Minibinder substitutions against an Adlercreutzia thiosulfate sulfurtransferase

The most distinctive residue at this site is a valine on a strand near the target's C-terminus, which offers its backbone for hydrogen bonding and its side chain for packing. The target is a thiosulfate sulfurtransferase from Adlercreutzia, and the binder is a 67-residue miniprotein.

Target sequence: MRAYQVVDADYVERERGSMPLVDVRPPLLYDAGHIPTALNVRLDVAAASDDPAETLAELFRSEGIFPEDAVIVYCQSGIHAKIACDYLASVGYTELRLYAGSMNDWVGDPARPVEVSEAVLARAS

Starting binder: QELSRPFTESEKKRLAKAILSLIEEAERMAARGEATQSELQSVKRQIALFFAAGLSNLRYANAANKQ

Predicted structure:
């Protein structure tokens, strides 16, 4: 049984308005630039817990993302996003989309928009 | 659809200073073992690409738009 569907940047650009898009990177990286509409759900927090898969699922549920929902998951290089997808699949998520190229792929095309959090501008003051 | 807008030239000046300070913070994370050298290099490359594009691909998510 397939744990996730691998998707590319065109899929993400097209579909991010119709399903949740989740960035599992630490907040520093998310704040410095993320795909527009992405939510930040910290894999590092879940990985440090006693039960990483269930903790990650709790974090996804707190954002309104349930096991039956389609969701796109990405990180910086795709490695941690795959780990996140494996955790979520182990606890019943069935509609996972792994953006394997992740932020490294996204920023390689200057036509793709990158959203910056207000937290970054607060650092400039 | 783009709910966020591009930055103005004034905002770009403030953003540039903030982004450069993030490189210093990423270096401190790596020194503490909280990020790998590969992640540090990825952040530096990402930021270099933003500057090469004149920050023109960056979008500001203000209070009027969903964050």
């Amino acid at each position: 049984m397939r744990a996730y569907q691998v998707v590319d940047a065109d899929y993400v650009e097209r579909e991010r308005g119709s399903m949740p898009l989740v960035d599992v990177r630490p907040p520093l990286l998310y704040d410095a630039g993320h795909i527009p509409t992405a939510l930040n759900v910290r894999l590092d927090v879940a990985a440090a817990s006693d039960d990483p898969a269930e903790t990650l699922a709790e974090l996804f549920r707190s954002e309104g993302i349930f096991p039956e929902d389609a969701v796109i998951v990405y990180c910086q290089s795709g490695i941690h996003a795959k780990i996140a997808c494996d955790y979520l699949a182990s606890v019943g998520y069935t509609e996972l989309r792994l953006y394997a190229g992740s932020m490294n792929d996204w920023v390689g095309d200057p036509a793709r928009p990158v959203e910056v959090s207000e937290a970054v501008l607060a650092r400039a003051s | 659809q783009e709910l966020s807008r591009p930055f103005t030239e004034s905002e770009k000046k403030r953003l540039a200073k903030a982004i450069l300070s993030l490189i210093e913070e990423a270096e401190r994370m790596a020194a503490r073992g909280e990020a790998t050298q590969s992640e540090l290099q990825s952040v530096k490359r990402q930021i270099a690409l933003f500057f090469a594009a004149g920050l023109s691909n960056l979008r500001y998510a203000n209070a009027a738009n969903k964050q």

At the start, binder helix 1 lay against target L28, A32, V120, R123 and A124, and helix 2 ran past target L29, Q76 and V107. A short binder strand paired with that valine, V114, and with nearby V116. All structures and outcomes here are computed predictions, and real binding may differ. Each step was compared with the parent, meaning the best design up to that point, and every substitution is in the binder.

Step 1. S42->G, in helix 2, came out ahead in the prediction. Serine had rested against target Q76, whereas glycine only grazed Q76 and N104. Elsewhere, binder E39 gained a hydrogen bond to target H80, and binder V43 and M29 reached target Q76 and P26 respectively, although binder Q46 lost target M103. Removing the side chain may have let the helix settle more favorably. G42 was carried forward.

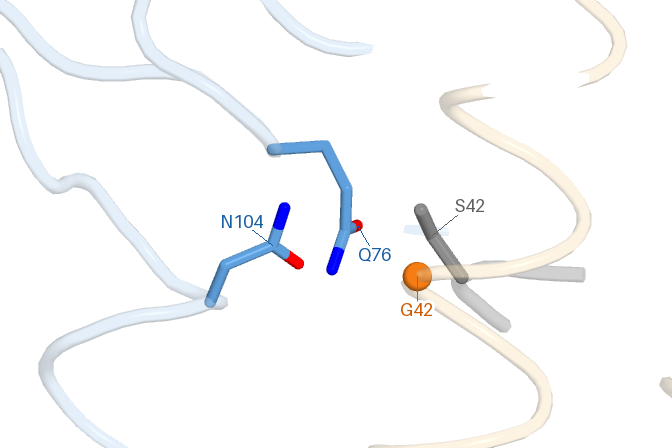
S42->G beside target Q76 and N104, with the old side chain in gray, the new residue in orange and target residues in blue. Throughout, dashed lines are the polar contacts of just the one model drawn; the description keeps to bonds found in a majority of the models.

Step 2. L58->R, in the strand, ranked far lower than the parent. Leucine had packed against target V114 and V116, and with arginine the model could not place the binder reliably. A charged group probably suited this pair of valines poorly, since neither side chain can replace the water it would shed.

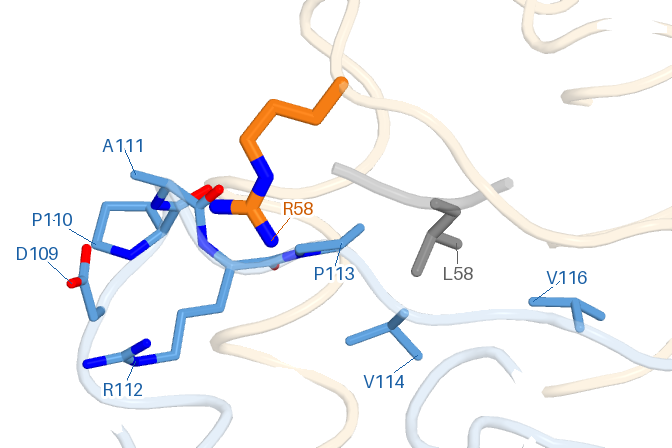
L58->R laid onto the parent's pose, near target R112, P113, V114 and V116.

Step 3. L22->I in helix 1 and F50->R in helix 2 together had a strongly negative predicted effect. The leucine had touched target L28, A32, V120 and R123, while the phenylalanine had covered target V107 and V114. No dependable pose emerged. Putting a charge on a nonpolar patch is a plausible cause, but the two substitutions were not separated.

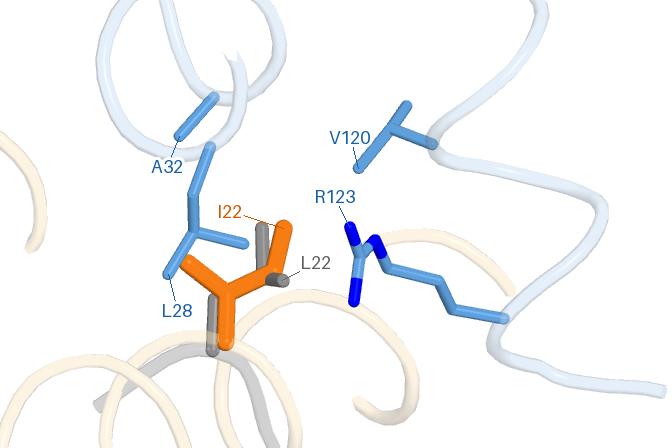
L22->I among target L28, A32, V120 and R123.

Step 4. With M29->I in helix 1 and E39->N in helix 2, the design was much less likely to bind, by the model. Methionine had lain against target P26 and L28, and glutamate had hydrogen-bonded to target H80. Both replacements are shorter and may have fallen out of reach, though the complex was too uncertain to show whether either did.

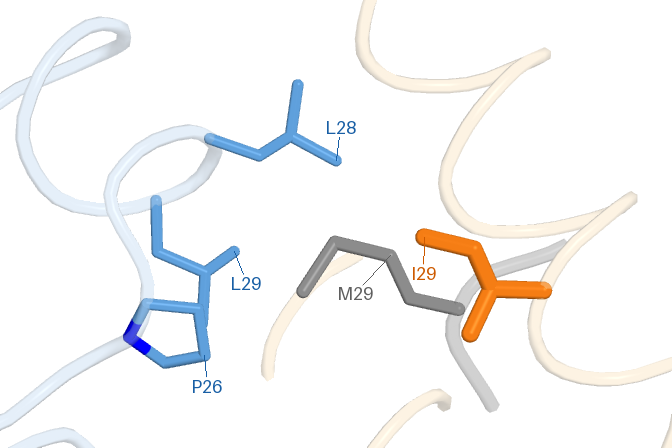
M29->I next to target P26, L28 and L29.

Step 5. E25->A, in helix 1, was expected to hurt considerably. In the parent, the glutamate leaned on target L28, and in the starting design it had formed a salt bridge with target R123. The variant had no well-defined placement. Alanine is comfortable in helices, so lost reach or charge seems a likelier cause than a disturbed backbone.

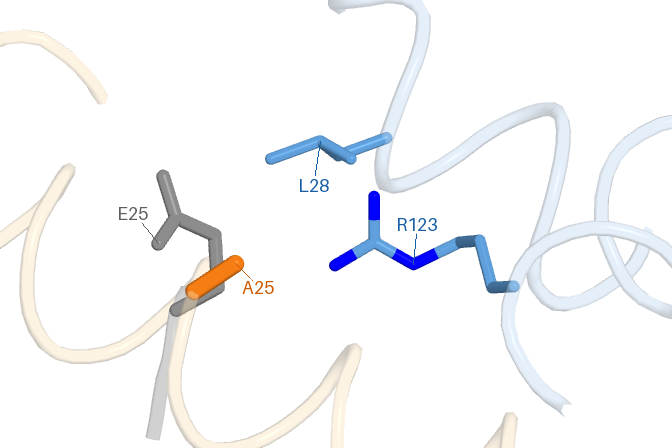
E25->A with target L28 and R123.

Step 6. N57->F, in the loop before the strand, came out far behind in the prediction. Asparagine had made a backbone hydrogen bond to target V114, and the variant could not be positioned with confidence. Phenylalanine could in principle make the same bond, so that contact does not explain the result. Perhaps the loop needed a conformation that asparagine adopts more easily.

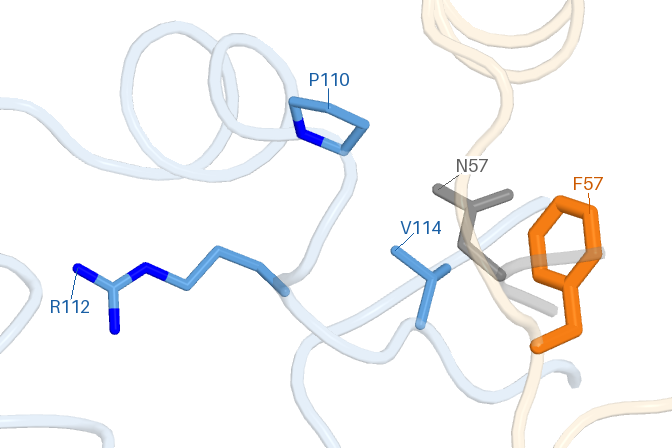
N57->F near target P110, R112 and V114.

Step 7. The helix 1 pair L15->R and E25->G ranked much lower. Leucine had contacted target L121 and glutamate target L28, and no trustworthy arrangement replaced those contacts. Arginine brought charge to a nonpolar contact, while glycine removed a side chain and may have loosened the helix. Since shortening E25 was already costly in step 5, the share due to L15->R is unknown.

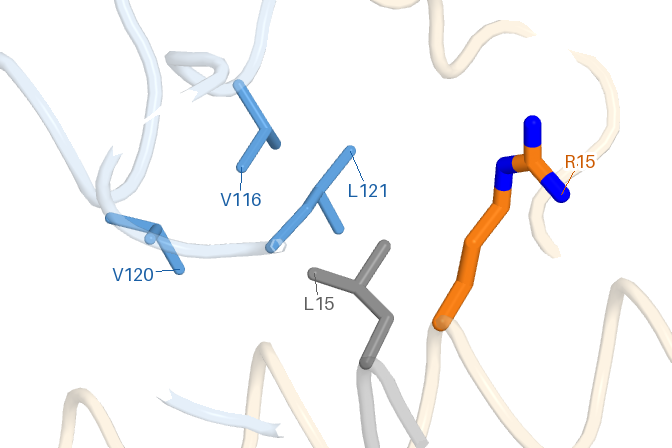
L15->R facing target V116, V120 and L121.

Step 8. For Q46->V, in helix 2, the predicted effect was large and negative. Glutamine had hydrogen-bonded to target Q76 while packing against target V107, and the valine variant's position was left unresolved. Valine is shorter, has no amide and is less suited to a helix, any of which could have contributed.

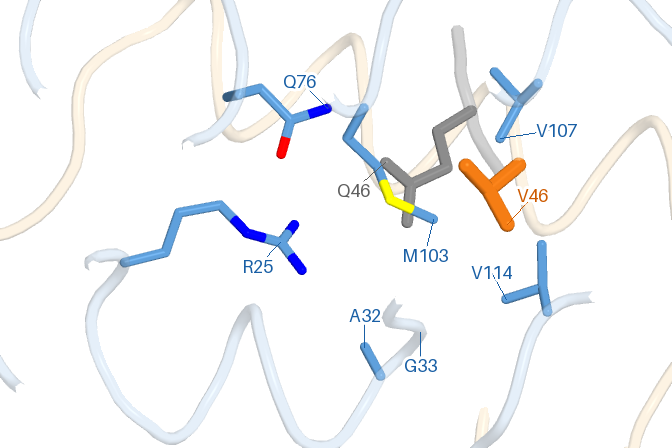
Q46->V with surrounding target residues, including Q76, M103 and V107.

Step 9. Combining E39->Q in helix 2 with N57->L in the loop made binding far less likely, by the model. The parent had hydrogen bonds from E39 to target H80 and from the N57 backbone to target V114, but the variant found no convincing fit. This agrees with step 6 in suggesting that a hydrophobic residue suited position 57 poorly, although losing the charge at 39 may also have mattered.

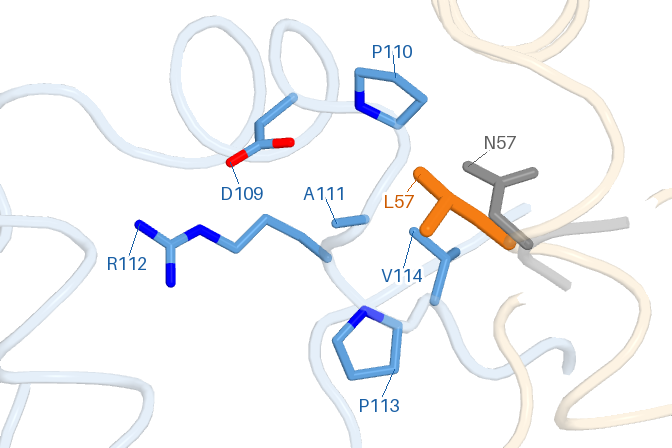
N57->L beside the target stretch from D109 to V114.

Step 10. Y60->P, in the strand, ranked far higher and gave the new parent. Tyrosine had hydrogen-bonded to target E118 and packed against E118 and L121, whereas proline only brushed target E115 and V116. Binder A61 also lost target E115, but binder L3 gained target P36 and P113, and binder S21 formed a hydrogen bond to target R123. The local contacts do not explain so large a gain. Proline may have held the backbone in a shape suited to pairing.

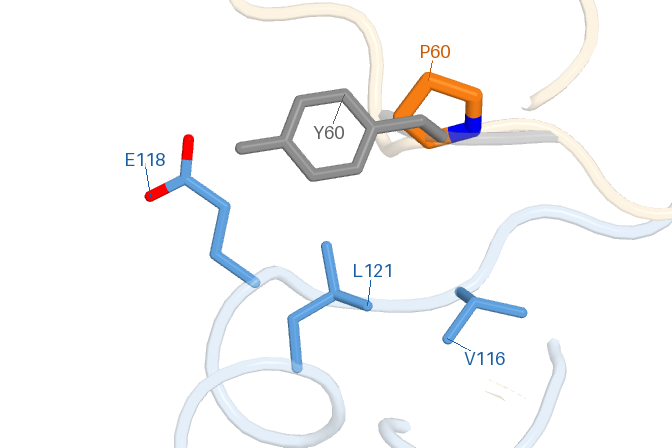
Y60->P near target V116, E118 and L121.

Step 11. L58->M, in the strand, fell far behind the new parent in the prediction. Leucine had spanned target V114 and V116, but methionine kept only V116, and a new contact between binder R14 and target A124 did not compensate. Together with step 2, this suggests that the position depended on leucine's branched shape as well as its nonpolar character.

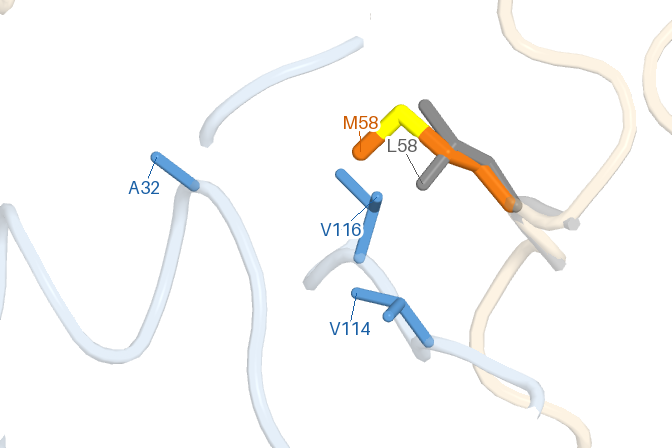
L58->M with target A32, V114 and V116.

Step 12. E25->L, in helix 1, was expected to hurt a great deal. In this parent, glutamate both packed against target L28 and formed a salt bridge with target R123. With leucine, the model settled on no reliable complex. Nonpolar bulk thus did not rescue what alanine had lost, which points to a preference for a polar or charged tip here.

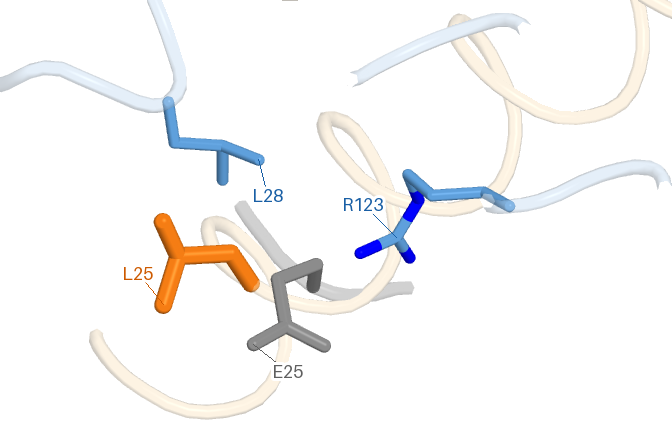
E25->L laid onto the parent's pose, beside target L28 and R123.

Step 13. Q46->L, in helix 2, ranked far lower. Leucine kept target V107 and added A32 and M103, but gave up the hydrogen bond to target Q76. Binder L15, A18 and L22 lost contact with target L121, V120 and L28 respectively, and binder E39 came close to the like-charged target D44. As with valine, the missing amide is a reasonable suspect, and it may have helped to position the whole binder.

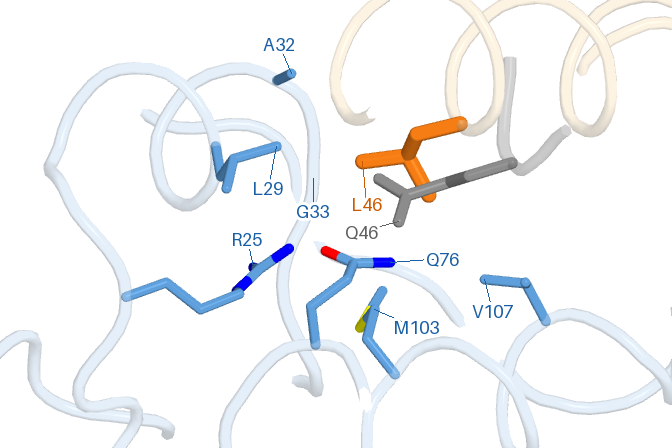
L46 from Q46->L among target A32, Q76, M103 and V107.

Step 14. A18->G with L22->V, both in helix 1, had a positive predicted effect. Alanine had packed against target V120 and A124, which glycine merely skimmed. Valine retained target L28 and A32 but let go of V120 and R123. Binder R14 gained a hydrogen bond to the backbone of target L121, and binder L15 reached target V116, while binder E25 lost its salt bridge. The smaller residues may have jointly let the helix reseat, and both were kept.

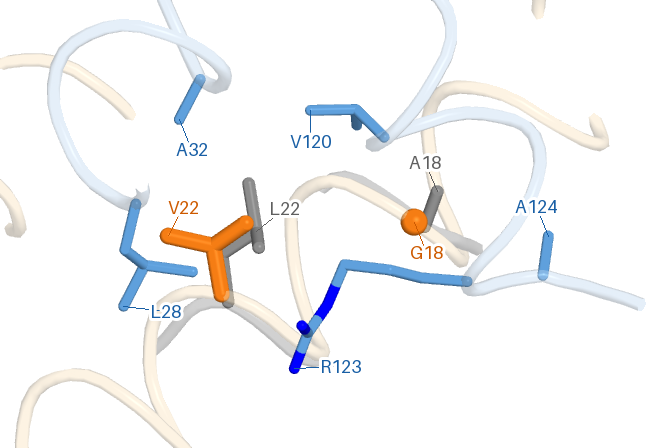
A18->G and L22->V opposite target L28, A32, V120, R123 and A124.

Step 15. V43->A in helix 2 and A61->G in the strand came out behind in the prediction. Valine had packed against target L29 and Q76, which alanine scarcely reached. Glycine preserved the backbone hydrogen bond from position 61 to target V116, though binder N65 lost target T37. Thinner packing, a more flexible strand or both could account for the drop.

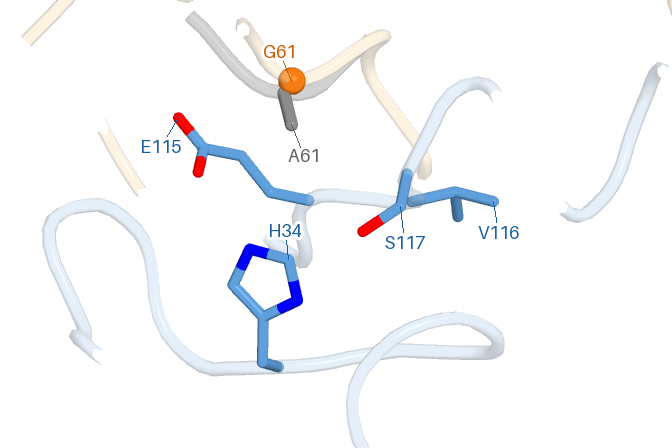
A61->G alongside target H34, E115, V116 and S117.

Step 16. G18->W, in helix 1, left the design much less likely to bind, by the model. Where glycine had made only glancing contact, tryptophan pressed against target L28, D31, A32, V120 and R123. However, binder L15 lost target V116, binder K17 lost target A124, and binder S21 lost a backbone hydrogen bond with target R123. The large ring apparently made its own contacts by displacing the surrounding helix.

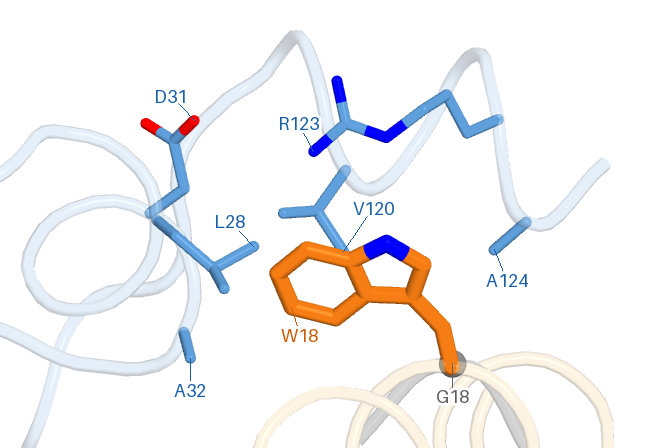
G18->W amid target L28, D31, A32, V120, R123 and A124.

Step 17. G42->N, in helix 2, ranked lower than the parent. Asparagine restored the packing on target Q76 that serine once had, but binder E39 lost its hydrogen bond to target H80 and binder M29 lost target P26. Those same contacts had appeared in step 1, supporting the idea that a side chain at 42 got in their way.

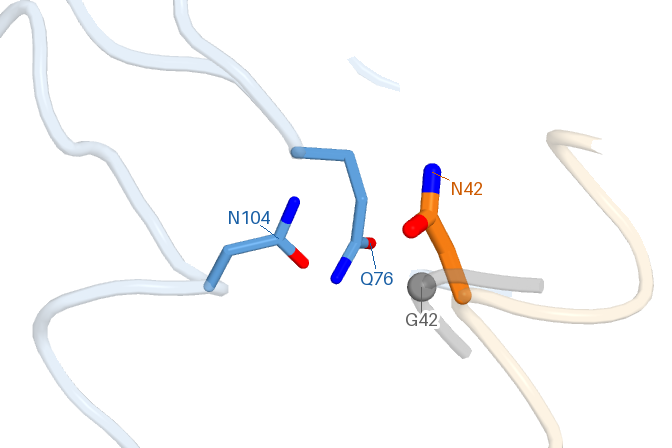
G42->N beside target Q76 and N104.

Step 18. K66->L, in the C-terminal tail, came out about level in the prediction. Lysine had been only marginally in contact with target L39, while leucine packed against target E118 and L121. Binder N65 meanwhile lost target T37 and a hydrogen bond to target E115. The tail seems to have traded one set of contacts for another, and the parent kept K66.

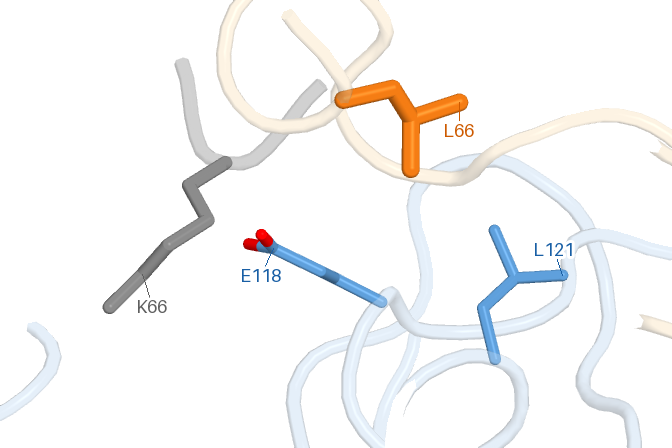
K66->L near target E118 and L121, with the parent laid onto the variant's pose.

Step 19. I19->L in helix 1 and A35->I in the loop between the helices were together expected to help. Isoleucine at 19 had hardly reached target V120, whereas leucine packed against both V120 and A32. Position 35, previously without a stable contact, now met target L29, and binder L15 and S21 added packing on target V120 and R123 respectively. Either substitution could have contributed by covering more nonpolar surface, and both were retained.

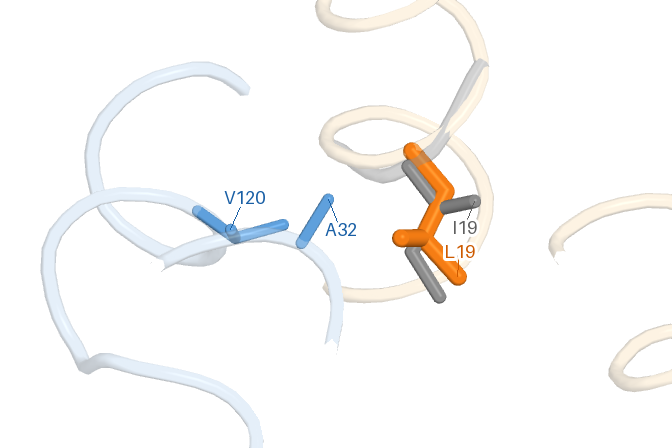
I19->L with target A32 and V120.

The best design overall was the one from step 19, which ranked far higher than the start. It carried A18->G, I19->L, L22->V, A35->I, S42->G and Y60->P, and its interface was predicted with confidence.

Final binder: QELSRPFTESEKKRLAKGLLSVIEEAERMAARGEITQSELQGVKRQIALFFAAGLSNLRPANAANKQ

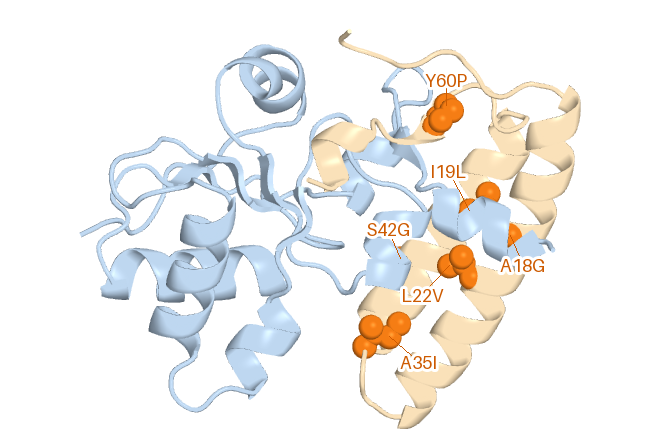
The final complex, with the target in pale blue, the binder in pale orange and the side chains that differ from the start as orange spheres.

Against this target, the predictions favor backbone pairing from binder N57, R59 and A61 to target V114 and V116. They prefer asparagine at 57, leucine at 58 to cover both valines, and proline at 60. Around the strand they favor nonpolar packing, with binder F50 on target V107 and V114, binder L15, L19 and V22 across target V116, V120, A32 and L28, and binder I35 and V43 on target L29. Those packing positions were only changed in pairs, so their individual importance is less certain.

The favored polar residues are glutamine at binder position 46 for target Q76, glutamate at 25 beside target L28 and R123, and probably glutamate at 39 for target H80. At binder positions 18 and 42, where the helices pass close to the target, the top-ranked designs had glycine. The predictions argue against bulk at those two sites, nonpolar replacements at 25, 46 or 57, and arginine or even methionine at 58.